Side-chain changes in a nanobody modelled against a DUF1642 protein

The target was a DUF1642 domain-containing protein from Lactobacillaceae.

Target sequence: MPDDLPVIPMAAGDEIEIAKMRGQSIIELLEPLYSTDTLKTSQSVTGVWTWAVDHSDTFARAWLLGVWRVEETGEIVKLEAEK

Starting nanobody, numbered sequentially along its chain: QVQLVESGGGLVQAGGSLRLSCAASGRNFRIRPMGWFRQAPGKEREFVAVVNRSGTRTDYAHSVKGRFTISRDNAKNTVYLQMNSLKPEDTAVYYCAVRAADENGNAYDYWGQGTQVTVSS

In silico complex, binder last:
């Protein structure tokens, strides 16, 4: 149902789209959340990754479903399933 | 519905530079992440670079990292690929791509016509 969609920041949705365009897996998408190099530098920790750490279930749901609502705009983004 | 037009390709000597442009237009086009891909003769199309909708986040194939830079100008709906230190291995048709929704809300991958880049020794 549309009311059950994960609600994620625009920047988080962008990261999902980028990862899908690269052909990345969910493990590769989540790597910035637990990479020691990413976690060790404040310049590598962006607001989207801070949000994702705090909302990892929602972030993963958006990836798996391929559909989400953009928090900032209310826009629904739906990715076409891979062939 | 969404139209992507690449330009800026050509013949260049190894070590040289080129800048590719990709202009996006269309009735229902929304600013979204966009990428560059390339296909050399007899090879599969491969990922080159991607940029998020604001232009603040980029990623690259390992083979081009440090030499190519993707950027965008959202006022012009245009994405660029600055290619420096070009090698013969970079010879390919370069395509830009975006995933965009049609008028019914279904997402489709849209590709440009491609622009030829030829790097000679």
């Amino acid at each position: 149902m549309p009311d059950d969609l994960p609600v994620i920041p625009m920047a988080a949705g962008d990261e999902i789209e980028i990862a899908k365009m690269r052909g990345q897996s969910i493990i590769e998408l989540l790597e910035p959340l637990y990479s020691t190099d990413t976690l060790k530098t404040s310049q590598s920790v962006t607001g989207v990754w801070t949000w994702a750490v705090d909302h990892s279930d929602t972030f993963a749901r958006a990836w798996l479903l391929g559909v989400w609502r953009v928090e900032e705009t209310g826009e629904i983004v739906k990715l076409e399933a891979e062939k | 519905q969404v139209q992507l037009v690449e330009s800026g390709g050509g013949l260049v000597q190894a070590g040289g530079s080129l800048r590719l442009s990709c202009a996006a237009s269309g009735r229902n086009f929304r600013i979204r992440p966009m990428g560059w891909f390339r296909q050399a003769p007899g090879k599969e199309r491969e990922f080159v670079a991607v940029v998020n909708r604001s232009g603040t986040r980029t990623d690259y194939a390992h083979s081009v990292k440090g030499r190519f830079t993707i950027s965008r100008d959202n006022a012009k709906n245009t994405v660029y690929l600055q290619m420096n230190s070009l090698k013969p291995e970079d010879t390919a048709v370069y395509y830009c791509a975006v995933r965009a929704a049609d008028e019914n809300g279904n997402a489709y991958d849209y590709w440009g016509q491609g622009t030829q880049v030829t790097v000679s020794s």

Nothing was tested at the bench, so all structures and effects on binding are computed predictions.

The first candidate carried P33F in the binder's CDR1, and its predicted interaction gained strength over the starting design. Pro33 had rested against Asp14 and Glu17 on a target helix, whereas Phe33 also reached Ile18 and Met21. The larger ring probably helped by covering these hydrophobic side chains. Nearby, binder Asn52 gained a hydrogen bond to target Asp14 as binder Arg53 lost its salt bridge to that residue. This candidate became the running best.

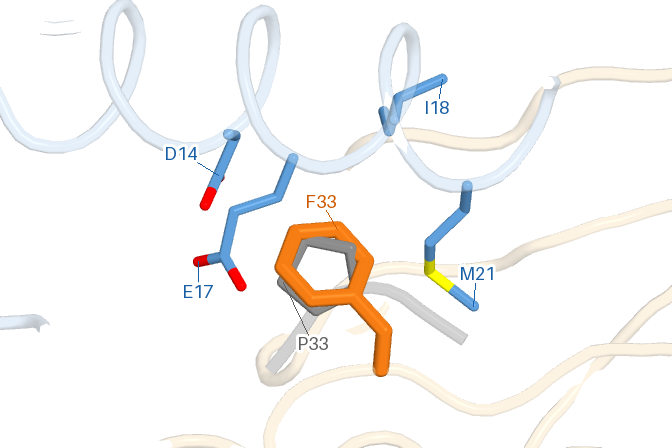
P33F beside target Asp14, Glu17, Ile18 and Met21, with the old side chain in gray, the new one in orange and target residues in blue. These views use one predicted model apiece and draw its polar contacts as dashes; the text follows the consensus of the predictions, so the two can differ.

With the running best as the baseline, N106Y in CDR3 raised predicted affinity. Asn106 had only grazed target Lys78, while Tyr106 packed against both Lys78 and Ala81. An aromatic ring can lie along the hydrocarbon portion of a lysine, which may explain the gain. The change was carried forward alongside Phe33.

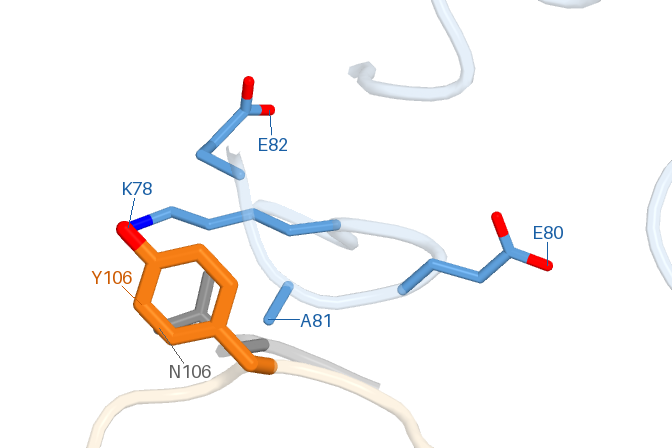
N106Y with target Lys78, Glu80, Ala81 and Glu82.

By the model's reckoning, the Y106F variant was about as good a binder as the running best. Phe106 kept the contact with target Lys78 but lost that with Ala81, and binder Arg99 gained a hydrogen bond to the backbone of target Glu17. The ring therefore seemed to matter more than its hydroxyl. With no clear gain, Tyr106 stayed.

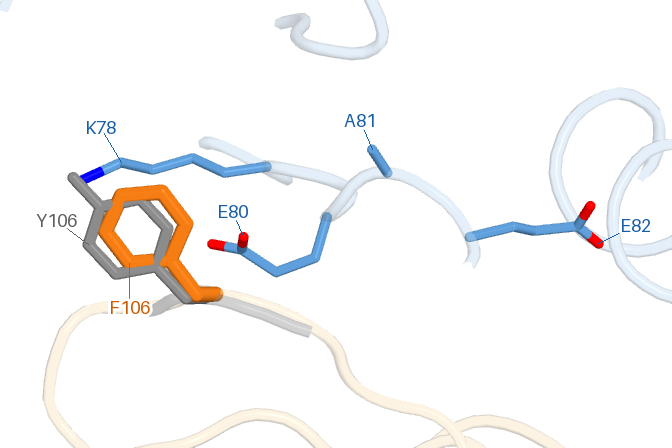
Y106F with target Lys78, Glu80, Ala81 and Glu82.

For R99Y, also in CDR3, the model expected binding to fall steeply. In the running best, Arg99 formed a salt bridge with target Glu17 and lay against Met21. Tyrosine cannot supply the positive charge for that bridge, and the candidate could not be placed on the target with confidence.

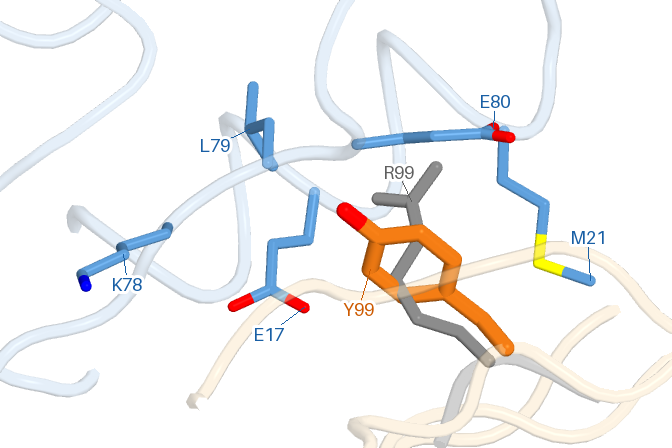
R99Y with target Glu17, Met21, Lys78, Leu79 and Glu80.

R99F in the binder was expected to lower affinity greatly. No reliable complex emerged here either. Phenylalanine might suit target Met21 in principle, but it offers no partner for the carboxylate of Glu17, and Arg99 was retained.

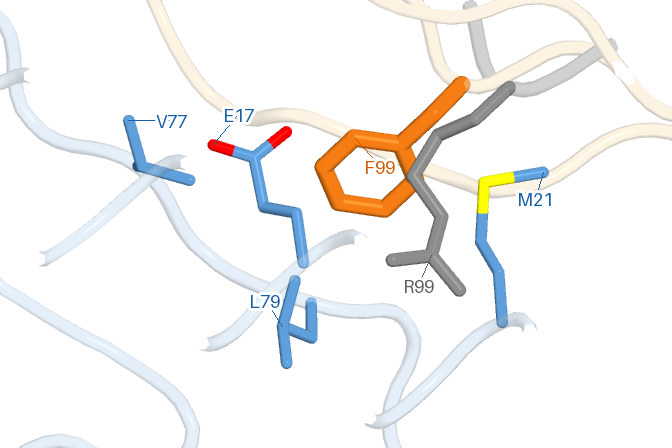
R99F with target Glu17, Met21, Val77 and Leu79.

The next candidate, F33P, restored the original CDR1 residue, and its modelled interaction lost much strength against the running best. Without the ring that had spanned target Asp14, Glu17, Ile18 and Met21, the binder's position became uncertain. This supported a role for Phe33, although the contacts did not explain why proline had permitted a defined complex in the starting design but not alongside Tyr106.

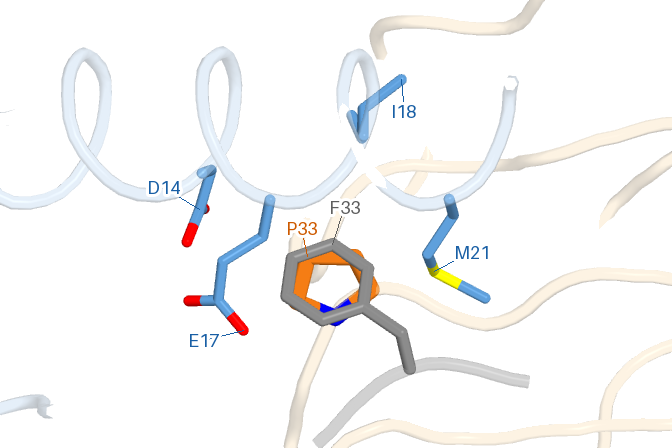
F33P with target Asp14, Glu17, Ile18 and Met21.

Relative to the running best, R99K sharply lowered predicted affinity. Lys99 preserved the positive charge, yet it made only marginal contact with target Glu17 and no longer packed on Met21. Charge alone thus appeared insufficient. Arginine's longer reach and flat guanidinium group may be what allowed it to engage both residues.

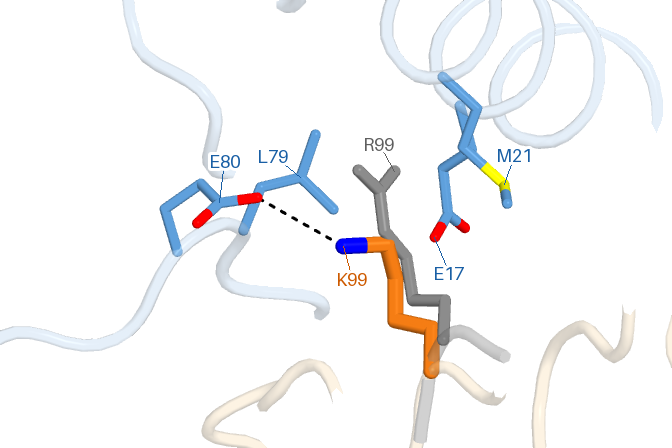
R99K with target Glu17, Met21, Leu79 and Glu80.

The model judged the R32G variant, altered in CDR1, a far weaker binder than the running best. Arg32 had formed salt bridges with target Glu17 on the helix and Glu75 on a strand, while also packing on Val77. Gly32 made no lasting contact, and binder Arg99 lost its packing on target Met21. Removing the side chain probably cost the binder a link between two parts of the target surface, so Arg32 was kept.

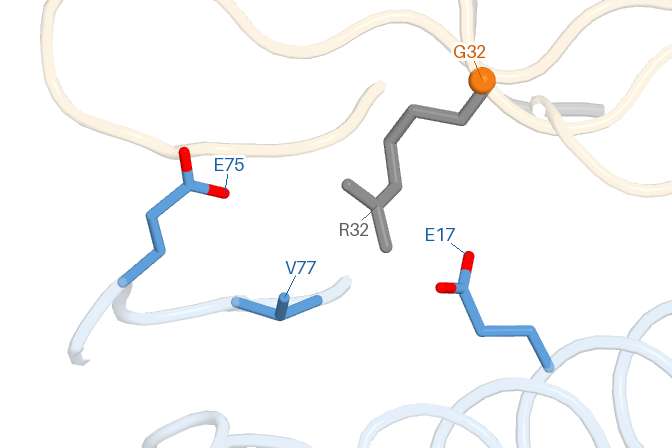
R32G with target Glu17, Glu75 and Val77.

For R99I, binding was predicted to drop far below that of the running best. The candidate had no dependable placement on the target. Isoleucine is short, branched and uncharged, and presumably could not reproduce arginine's combined hold on target Glu17 and Met21.

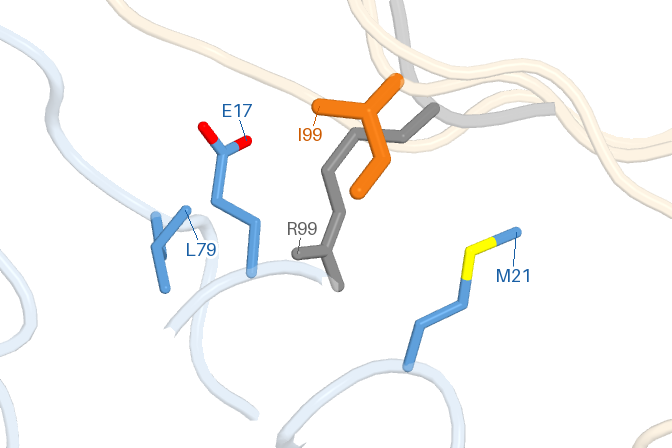
R99I with target Glu17, Met21 and Leu79.

R32H was expected to reduce affinity severely. The model found no convincing complex. Histidine is shorter than arginine and mostly neutral at physiological pH, which would make it a poor bridge between target Glu17 and Glu75.

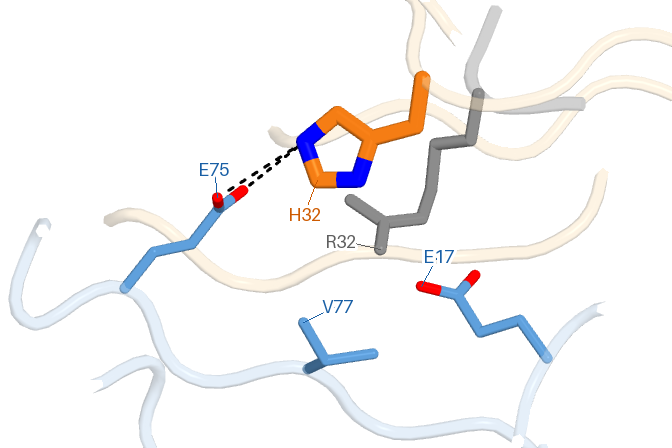
R32H with target Glu17, Glu75 and Val77.

The predicted interaction of the F33Y variant was much weaker than that of the running best. Tyr33 retained the packing on target Asp14, Glu17, Ile18 and Met21 and added a hydrogen bond to Asp14. Elsewhere, binder Arg99 gained a hydrogen bond to the Glu17 backbone, and binder Asp59 lost its packing on target Ile18. These small shifts did not account for so large a loss. One possibility is that the hydroxyl was costly to bury here, even with a partner. Phe33 remained.

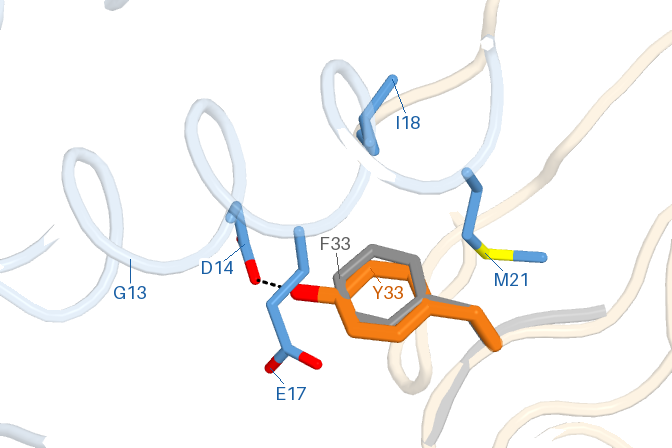
F33Y with target Gly13, Asp14, Glu17, Ile18 and Met21.

Against the same baseline, R99E greatly lowered computed affinity. No trustworthy binding arrangement was obtained. The change put a negative charge where Arg99 had paired with target Glu17, probably turning attraction into repulsion.

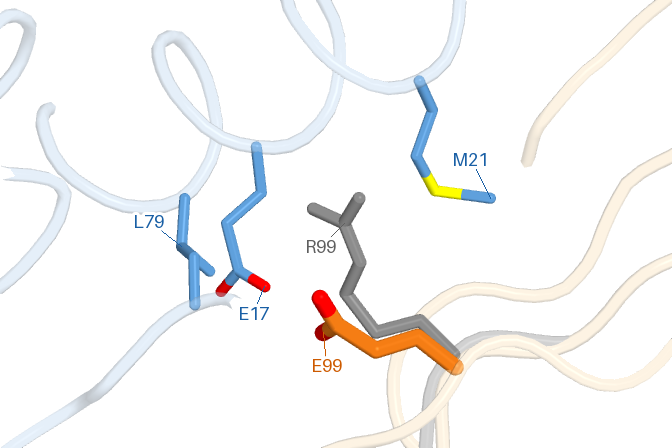
R99E, laid onto the earlier design's pose, with target Glu17, Met21 and Leu79.

By the model's estimate, the F33R variant bound far more weakly than the running best. Its position on the target was unresolved. Although target Asp14 and Glu17 might seem to invite a positive charge, Phe33 had also covered Ile18 and Met21, and a flexible, charged side chain was probably a poor substitute over that nonpolar patch.

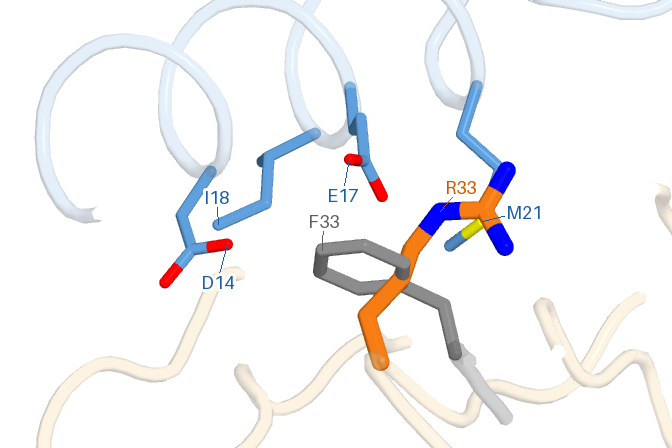
F33R with target Asp14, Glu17, Ile18 and Met21.

For R99M, the model again expected a steep fall in binding. Methionine resembles the flexible stem of arginine but lacks its charged tip, and it gave no well-defined complex. Together with the lysine result, this suggested that neither a long nonpolar chain nor a positive charge could stand in for Arg99 at target Glu17 and Met21.

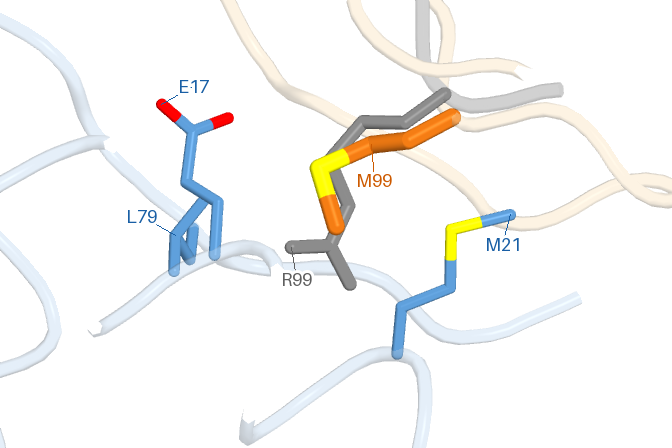
R99M with target Glu17, Met21 and Leu79.

N52T in CDR2 was expected to weaken affinity substantially. Asn52 had hydrogen-bonded to target Asp14, whereas the threonine candidate could not be positioned reliably. Threonine can also donate a hydrogen bond, but its shorter, branched side chain may not reach the same partner. Asn52 was left in place.

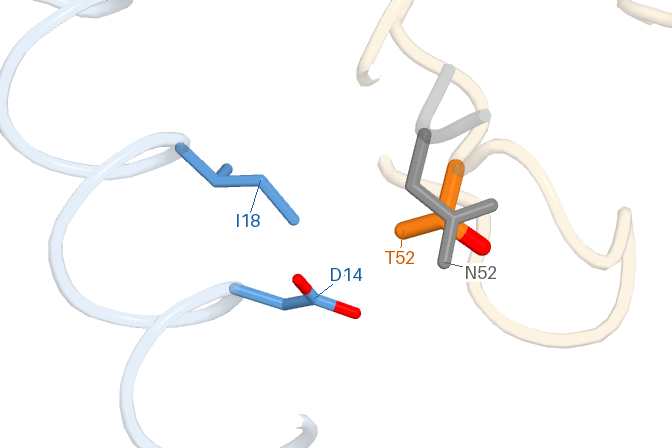
N52T with target Asp14 and Ile18.

The modelled interaction of the A107V variant, altered in CDR3, gained strength over the running best. Ala107 had packed on target Leu79 and made backbone-to-backbone hydrogen bonds with Lys78 and Glu80. Val107 lost the bond to Glu80, kept that to Lys78, and packed on both Lys78 and Leu79. The added nonpolar contact apparently outweighed the loss, and valine's preference for an extended backbone may also have suited pairing with the target strand. This candidate became the running best.

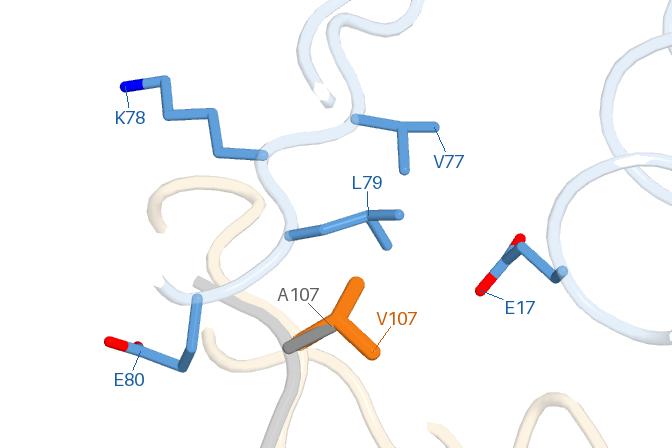
A107V with target Glu17, Val77, Lys78, Leu79 and Glu80.

Compared with this new running best, D109L in CDR3 lowered predicted affinity by a wide margin. Asp109 had made no persistent target contact, while Leu109 packed on Glu82 and formed a backbone hydrogen bond with Lys83 at the end of the target chain. Binder Phe37, Val107 and Tyr108 also gained contacts, with target Met21, Glu80 and Lys83 respectively. The added contacts left the loss unexplained. Asp109, which was kept, may have supported the shape of the binder's own loop.

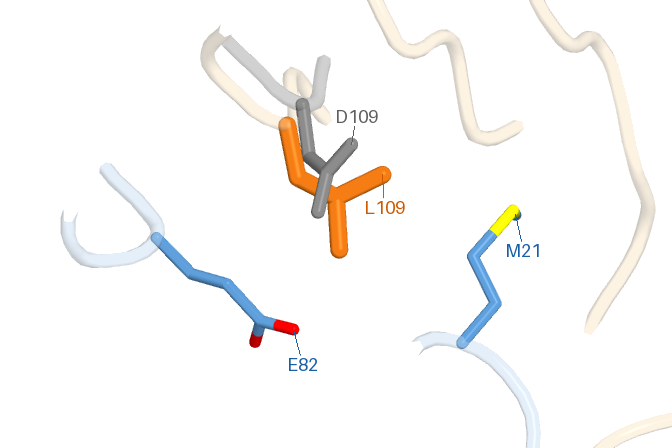
D109L with target Met21 and Glu82.

F33P was then tried with Val107 present, and the model rated it a far weaker binder than the running best. Once more, no credible complex formed without the phenylalanine over target Ile18 and Met21. The improved CDR3 apparently could not compensate, and Phe33 was retained.

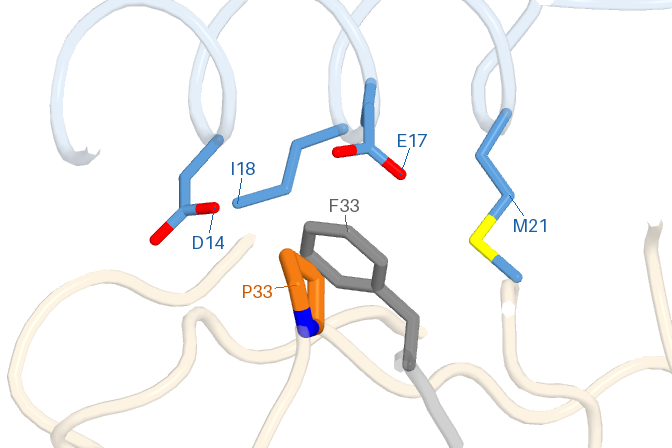
F33P in the Val107 background, with target Asp14, Glu17, Ile18 and Met21.

The best design overall carried P33F/N106Y/A107V. It was predicted to bind far better than the starting nanobody, although confidence in its modelled interface was only moderate.

Final sequence: QVQLVESGGGLVQAGGSLRLSCAASGRNFRIRFMGWFRQAPGKEREFVAVVNRSGTRTDYAHSVKGRFTISRDNAKNTVYLQMNSLKPEDTAVYYCAVRAADENGYVYDYWGQGTQVTVSS

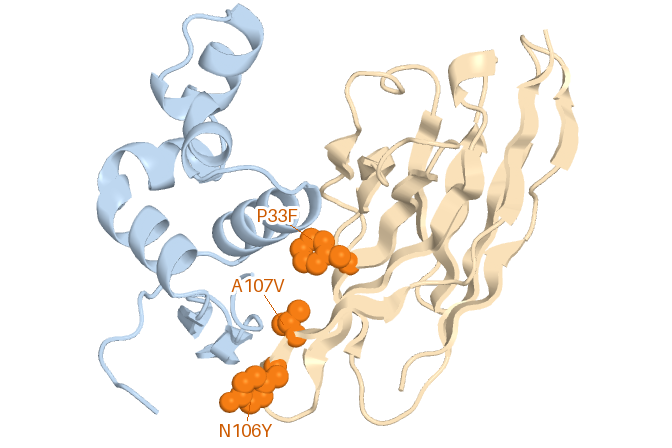
The final complex, with the target in pale blue, the binder in pale orange and the side chains changed by P33F/N106Y/A107V as orange spheres.

Taken together, the predictions favored a binder that engaged both the target's helix and its C-terminal strand. At the helix, they favored phenylalanine at binder position 33 over target Ile18 and Met21, asparagine at 52 for Asp14, arginine at 32 for Glu17 and Glu75, and arginine at 99 for Glu17 and Met21. Along the strand and the following loop, they favored an aromatic ring at binder position 106 against target Lys78, and valine at 107 for backbone pairing with Lys78 and packing on Lys78 and Leu79. Binder Arg30, Arg57 and Asp59 formed further salt bridges with target Glu75, Glu15 and Arg22 respectively, but these positions were never varied.

The predictions disfavored every replacement tried for binder Arg32 and Arg99, including lysine at 99, as well as proline, tyrosine or arginine at 33, threonine at 52 and leucine at 109. The changes they rewarded all enlarged a side chain that already touched the target and extended its nonpolar packing, whereas an extra hydrogen bond or a broader set of contacts was no guarantee of better predicted binding.